The binder covers a patch of strands and neighbouring loops on a multicopper oxidase domain-containing protein from Clostridium, shown here as what may be a single domain. It is an 89-residue minibinder that presents its own strands and loops to this surface. All structures and outcomes below come from a structural model and remain unverified by experiment.

Target sequence: MTKVTYNLTFKMPHFNFFTMNGKCYPSTDPLEVCYGDTVKVRFCNIQIHHHPIHLHGHQFKVVGADGFPIRKETQIYKNTILVASEETWAIEFIAKNPGIWPMHCHMPHHVTNNAAPGVGGMFTTVNYIDK

Starting binder: MSLRERLREALRKVREEGKPQQLKVPSKKDGSYLTITMRRSVRESGFVVVLVEYYDSKGKLKDSHMSILPLEGDEAVDWIERLARKYLQ

Computed backbone of the complex, before any changes:
């Protein structure tokens, strides 16, 4: 069982371009995981907008807020976490559901590329790979 | 120009001009680097939001830190320098 950590920073380098790590879908990097991995995702939101982040196919524990760990006894399971402006959060899930699963902001405007048709913006995937 | 001098100038622009600033600080040892993004907080007047991102030599984001710190004084500069020492030694 391997622990992997991904960092997703929410930046808006140009008006109306909502990004993960400075990229808009389909240019966002997938989170590549192996079956059985403990996957930690750290979010940093430097945008002025609030982002409800939804992960398909998994529930995750909320394990950190604003750089501080959350005690195990108070960690809750969710499939969506609100990352407000100027906040950081950390989540953790176990990779036990093989497939390709979206992870994205649940605000429809934030998953576009400057309001162009089709999926863009703050959208990536969790991809199961063989190692 | 030293990292502290670059940071003080960037923070002065954030404080006085309200313009977001970004610096890139390369490692002298390998191709890794930090980016440091700074803007006025929209939640708390007189504060700066600082995002420090560490990239490996292939440009992969390996770590990130964000904090809200006072614009006046050296607390933001000191915080950023501690992270620079951590990642760029």
């Amino acid at each position: 069982m391997t622990k992997v950590t991904y960092n997703l920073t929410f930046k808006m380098p140009h008006f109306n371009f909502f990004t993960m790590n400075g990229k808009c879908y389909p240019s966002t990097d997938p989170l590549e995981v192996c079956y059985g991995d403990t996957v930690k995702v750290r979010f940093c939101n430097i945008q002025i907008h609030h982002h409800p982040i939804h992960l398909h196919g998994h529930q995750f524990k909320v394990v950190g807020a604003d750089g501080f760990p959350i005690r195990k006894e108070t960690q809750i399971y969710k499939n969506t976490i609100l990352v407000a402006s100027e906040e950081t959060w950390a989540i953790e899930f176990i990779a036990k559901n093989p497939g390709i699963w979206p992870m994205h902001c649940h605000m429809p405007h934030h998953v576009t590329n400057n309001a162009a048709p089709g999926v863009g913006g703050m959208f990536t995937t969790v991809n199961y790979i063989d190692k | 120009m030293s990292l502290r001098e670059r940071l003080r100038e960037a923070l002065r622009k954030v404080r006085e001009e309200g313009k977001p600033q970004q610096l890139k600080v390369p490692s002298k040892k390998d191709g890794s680097y930090l980016t440091i993004t700074m803007r006025r907080s929209v939640r708390e007047s007189g504060f700066v939001v600082v995002l420090v991102e560490y990239y490996d030599s292939k440009g992969k984001l390996k770590d990130s830190h964000m904090s809200i710190l006072p614009l006046e004084g050296d607390e933001a500069v000191d915080w950023i320098e501690r992270l620079a020492r951590k990642y760029l030694q």

At one end of the patch, the target's I46 and E86 meet binder strands 2 and 3 and the loop between them. Binder strand 4 runs from there past the target's C44 to its R42 and N7. The starting design is the current lead until a candidate beats it.

The first candidate is V49→A, in binder strand 3, where valine rests against the target's I46 and E86. It is predicted to improve binding and becomes the current lead. Alanine keeps both contacts, and binder I68 now reaches target E86, so the smaller side chain may let the surfaces settle closer.

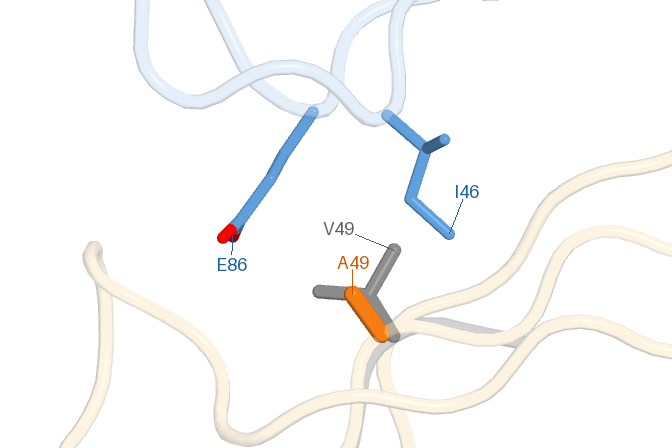
V49→A beside target I46 and E86, with the old side chain gray, the new one orange and target residues blue. Each close-up shows one of several predicted models, with close polar atoms joined by dashes; the text goes by what most predictions agree on, which may be fewer bonds.

S64→H replaces a strand 4 serine that hydrogen-bonds to target N7 and, through its backbone, to target R42. The result is a much poorer predicted binder. Histidine touches target L8, F43 and C44 and bonds to T9, but binder T37, R39 and A49 all lose their packing on target I46. The local gain seems to cost the fit elsewhere.

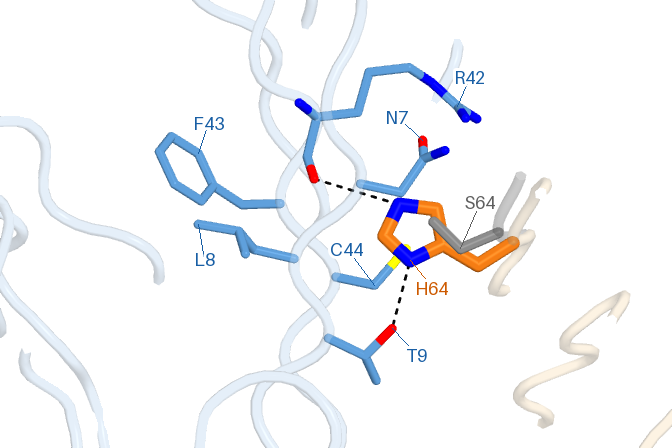
S64→H with target N7, T9, R42, F43 and C44.

R43→H changes a binder loop arginine lying against target E86. It is far inferior by the score, and the model cannot place the binder with confidence. Histidine is shorter and mostly uncharged, probably a weak substitute beside the target's acidic E86 and E87.

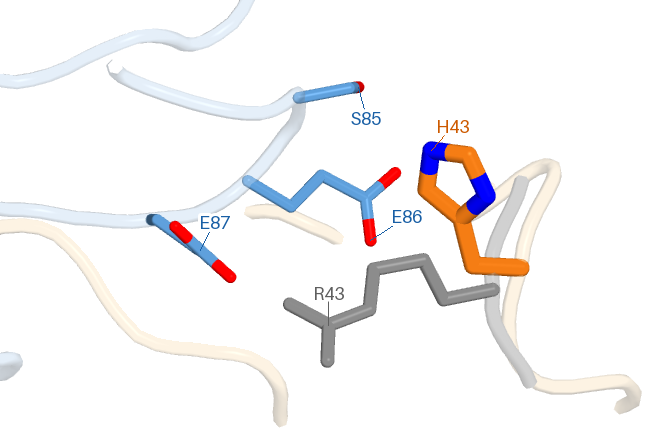
R43→H overlaid on the lead's pose, near target S85, E86 and E87.

The next candidate combines S41→F, R43→Q, A49→S and L51→Y. The first three original residues all contact target E86, with A49 also on I46, while strand 3's L51 lies across target T9, K11, C44 and I46. The set is predicted to impair binding severely. No reliable docking emerges, and this candidate cannot separate the four effects.

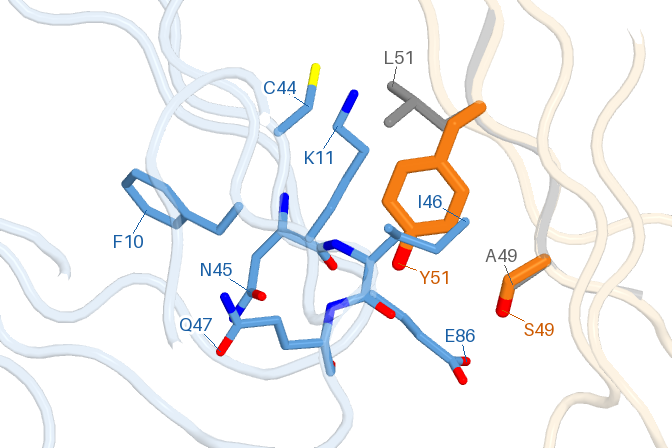
L51→Y and A49→S overlaid on the lead's pose, near target K11, C44, I46 and E86.

L51→Y alone tests the leucine on target T9, K11, C44 and I46. By the score it is far inferior, again without a trustworthy pose. A rigid phenol ring is probably too large for this space, and this substitution could be enough to explain the preceding result.

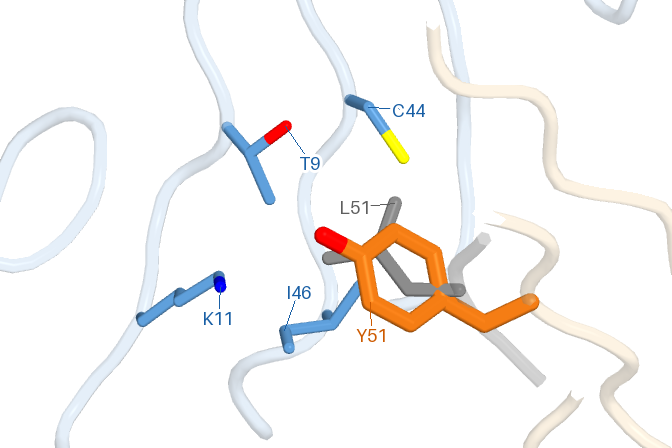
L51→Y with target T9, K11, C44 and I46.

D63→N alters the strand 4 aspartate that forms a salt bridge with target R42. This is a poorer predicted binder. Asparagine still hydrogen-bonds to the arginine and has nearly the same shape, which suggests that the negative charge matters.

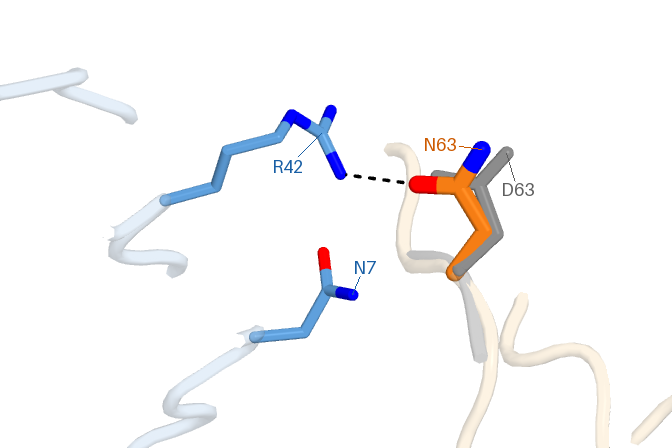
D63→N with target N7 and R42.

S64→R returns to the serine bonded to target N7 and R42. Predicted binding falls sharply. Arginine bonds to target T9 and touches C44, but the binder shifts, giving up the serine's bonds and the packing of its T37 and R39 on target I46. A long cation seems hard to accommodate here.

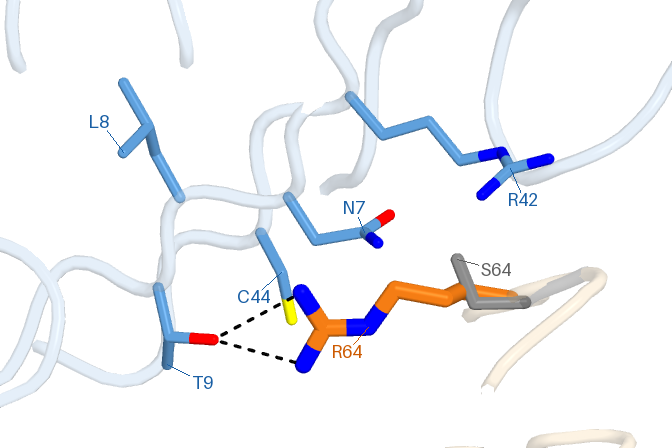
S64→R with the old binder overlaid on the new pose, near target N7, T9, R42 and C44.

R39→I, R40→S, A49→R and L51→R come together. In strand 2, R39 pairs with target E86 and bonds to the backbone of I46 and Q47, while R40 only grazes E86; A49 and L51 both lean on target I46. The candidate is a far poorer predicted binder, with no dependable placement. Losing the salt bridge and crowding arginines against a hydrophobic side chain are both plausible causes.

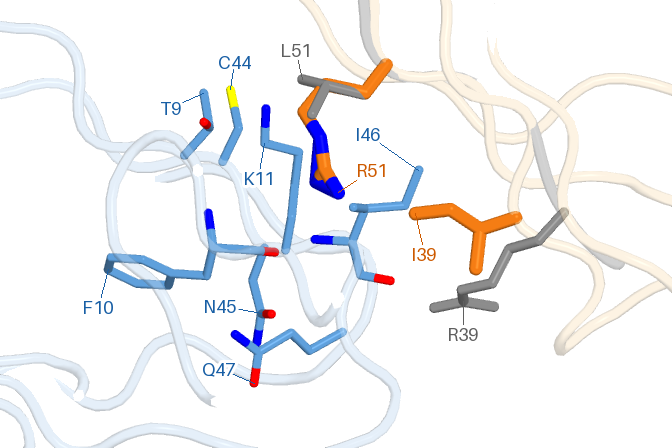
R39→I and L51→R overlaid on the lead's pose, near target T9, K11, C44, I46 and Q47.

Another candidate carries Q22→I, K62→R, M66→V and I68→Y. Strand 1's Q22 brushes target K11. In strand 4, K62 makes a backbone bond to target N7, M66 spans target C44 to I46 and E86 to T88, and I68 touches E86. The combination is inferior by the score. The backbone bond survives, but valine misses target N45 and I46, and tyrosine hardly meets E86. Thinner packing may be responsible, though no substitution is isolated.

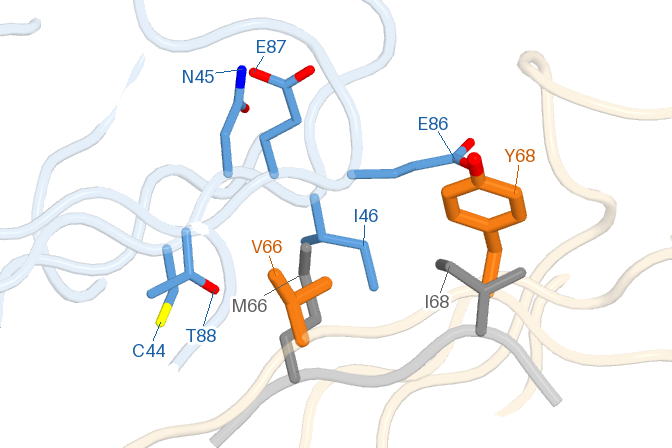
M66→V and I68→Y with target C44, N45, I46 and E86 to T88.

Q22→M, V42→P, L51→Y and E53→D follow. Q22 and L51 both border target K11, loop residue V42 touches target I48 and makes a backbone bond to E86, and strand 3's E53 bonds to target T9 and pairs with K11. They are predicted to impair binding greatly, leaving the pose uncertain. L51→Y did as much alone; proline also lacks a backbone hydrogen to donate, and aspartate shortens the acid's reach.

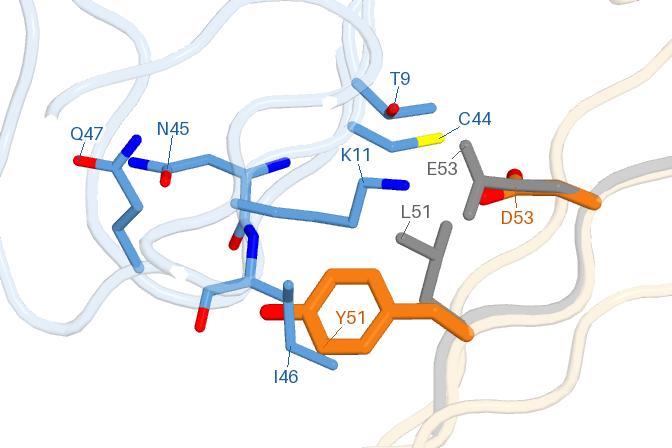
L51→Y and E53→D overlaid on the lead's pose, near target T9, K11, C44 and I46.

S64→F puts phenylalanine in place of the serine bonded to target N7 and R42. It is a better predicted binder and takes over as the current lead. The ring lies against target N7, T9, R42, F43, C44 and T88, and the backbone bond to R42 persists, although binder R39 loses its bonds to the target backbone. Given histidine and arginine, this site appears to welcome bulk when it is nonpolar.

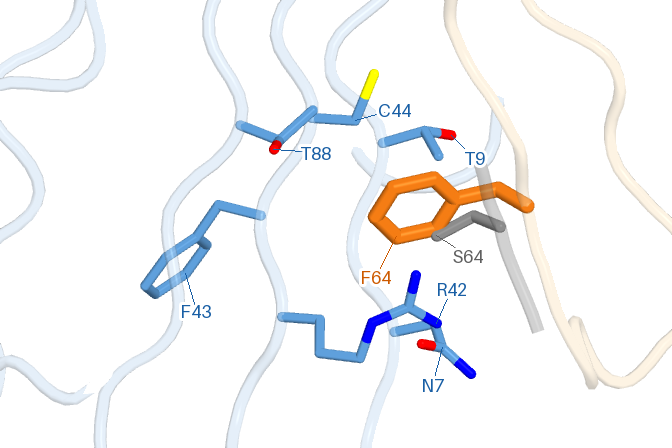
S64→F with target N7, T9, R42, F43, C44 and T88.

L61→V, K62→R, F64→V and I68→V alter strand 4 and the loop before it. L61 covers target N7, T9 and N21, K62 bonds to N7, F64 fills the site just described, and I68 touches target E86. The score rates this candidate far inferior. V61 retains only target N7, and V64 no longer packs against target R42, F43 or T88. Shrinking several hydrophobic side chains at once probably loosens the interface.

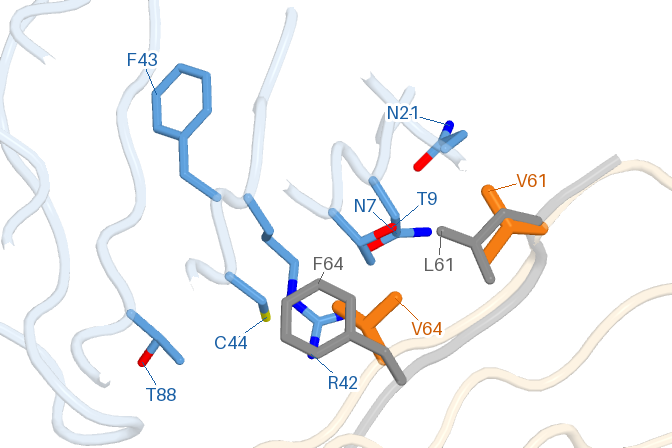
F64→V and L61→V with target N7, T9, N21, R42, F43 and T88.

R39→N, S41→R, V50→L and F64→Y form the next candidate. Here R39 rests on target I46, V50 skims it, S41 bonds to target E86, and F64 lies between target N7 and T88. A large loss in binding is predicted. R41 gains a salt bridge to target E86, but binder V42 and R43 lose their hydrogen bonds to that residue, and Y64 loses target F43 and the backbone bond to R42. Either disturbance could contribute.

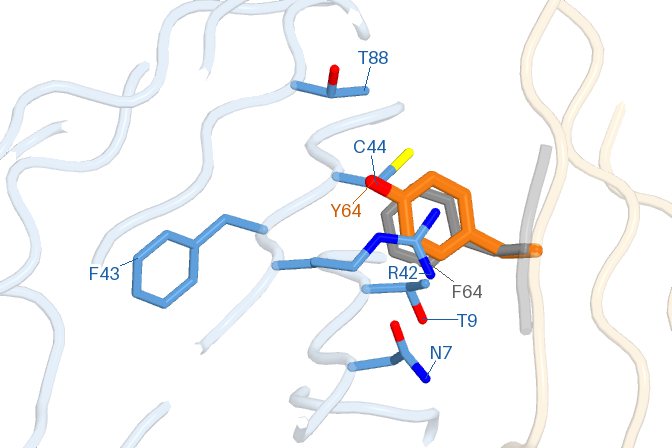
F64→Y with target N7, T9, R42, F43, C44 and T88.

T37→L, R43→K, A49→V and F64→V change two residues touching target I46 (T37 and A49), the arginine on target E86, and the ring over target F43. This makes a poorer predicted binder. L37 adds target K11 and K43 pairs with target E87, but V64 covers less surface. The reduced cover and the return to valine at 49 may outweigh those gains.

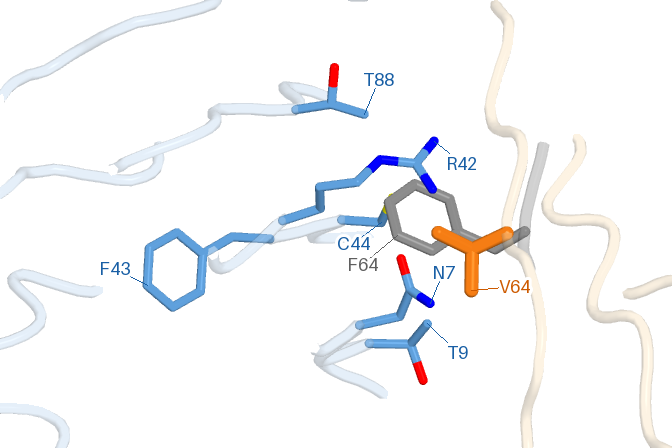
F64→V with target N7, T9, R42, F43, C44 and T88.

S45→A changes a binder loop serine with no lasting target contact. Predicted binding is essentially unchanged, and the current lead stays. Alanine makes no steady contact either.

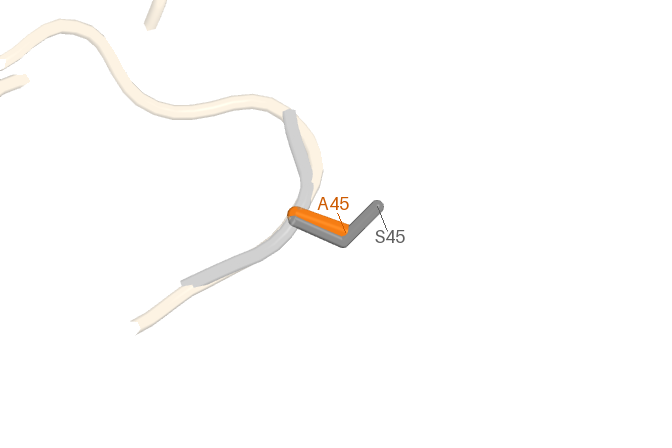
S45→A, with no target residue close enough to draw.

R43→K on its own replaces the arginine that lies on target E86 and bonds to its backbone. The two designs are about level by the score, so arginine stays. Lysine keeps the packing without the hydrogen bond. Set beside histidine, this suggests that a long, positive side chain is what counts.

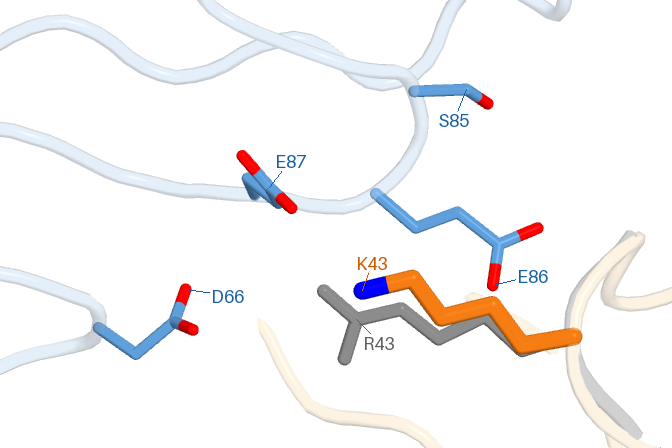
R43→K with target D66, S85, E86 and E87.

L61→S, M66→H, S67→R and I68→K are made together. L61 covers target N7, T9 and N21, M66 touches target C44, I46 and E86 to T88, S67 has no steady partner, and I68 touches target E86. The candidate is superior by the score, and all four enter the current lead. S61 hydrogen-bonds to target N7, H66 and K68 both bond to the backbone of target E86, and K68 adds a salt bridge to it; R67 has no steady contact. Polar partners may suit these target residues better, but the credit belongs to the set.

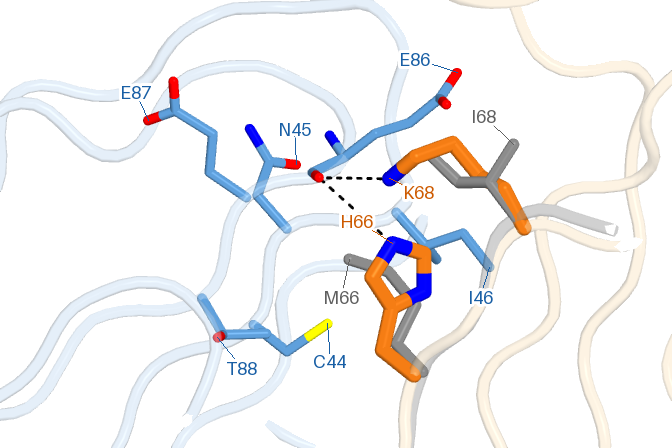
M66→H and I68→K with target C44, I46 and E86 to T88.

V42→I enlarges the loop valine whose backbone bonds to target E86. It is predicted to make little difference and is not kept. Isoleucine preserves the bond and reaches target I48, a contact that apparently adds little.

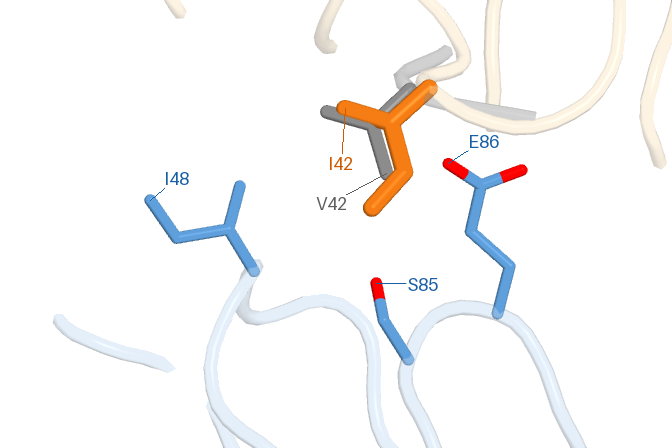
V42→I with target I48, S85 and E86.

F64→V, now alone, replaces the ring lying on target N7, T9, R42, F43 and C44. It is predicted to impair binding. Valine loses target R42 and F43, including the backbone bond, and binder H66 loses its bond to target E86. Nonpolar character seems insufficient without the ring's breadth.

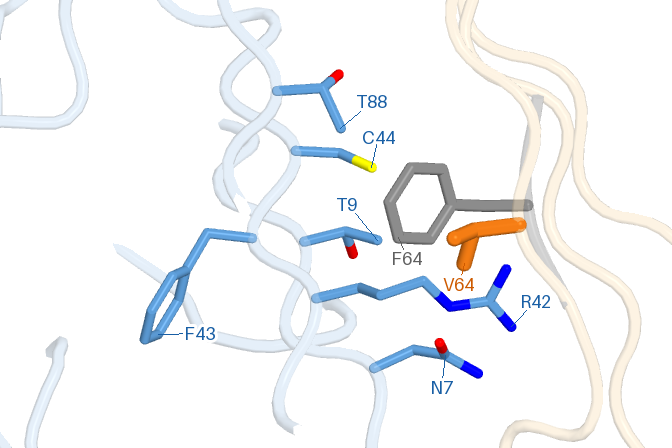
F64→V with target N7, T9, R42, F43, C44 and T88.

The best design carries V49→A, L61→S, S64→F, M66→H, S67→R and I68→K. It is a far better predicted binder than the start, with a confidently modelled interface.

Final binder: MSLRERLREALRKVREEGKPQQLKVPSKKDGSYLTITMRRSVRESGFVAVLVEYYDSKGKSKDFHHRKLPLEGDEAVDWIERLARKYLQ

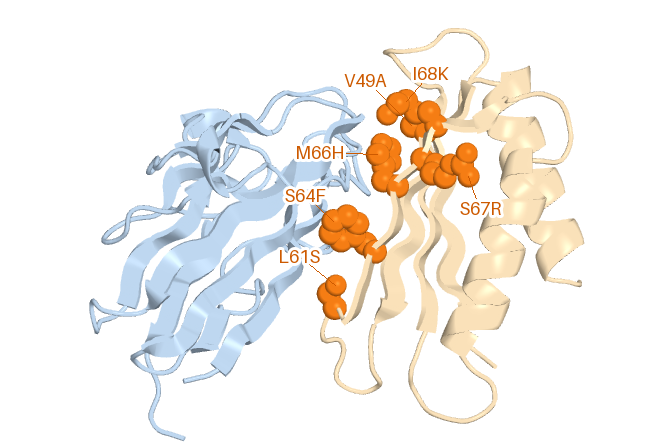
The final complex, with the target pale blue, the binder pale orange and side chains that differ from the start as orange spheres.

For this target, the predictions favor phenylalanine at binder position 64, spread over the target's strands from N7 to C44. Beside target I46, they favor a small alanine at 49 and leucine over tyrosine at 51. Around target E86 and E87, they favor arginine or lysine at 43, within a network that includes binder R39, S41, H66 and K68. They also favor an acid at 63 facing target R42. Binder E53 pairs with target K11 and S61 bonds to target N7, though these, like positions 39, 41, 66 and 68, are never tested singly. The modelled results argue against histidine, arginine or valine at 64, histidine at 43, tyrosine at 51 and removing the charge at 63.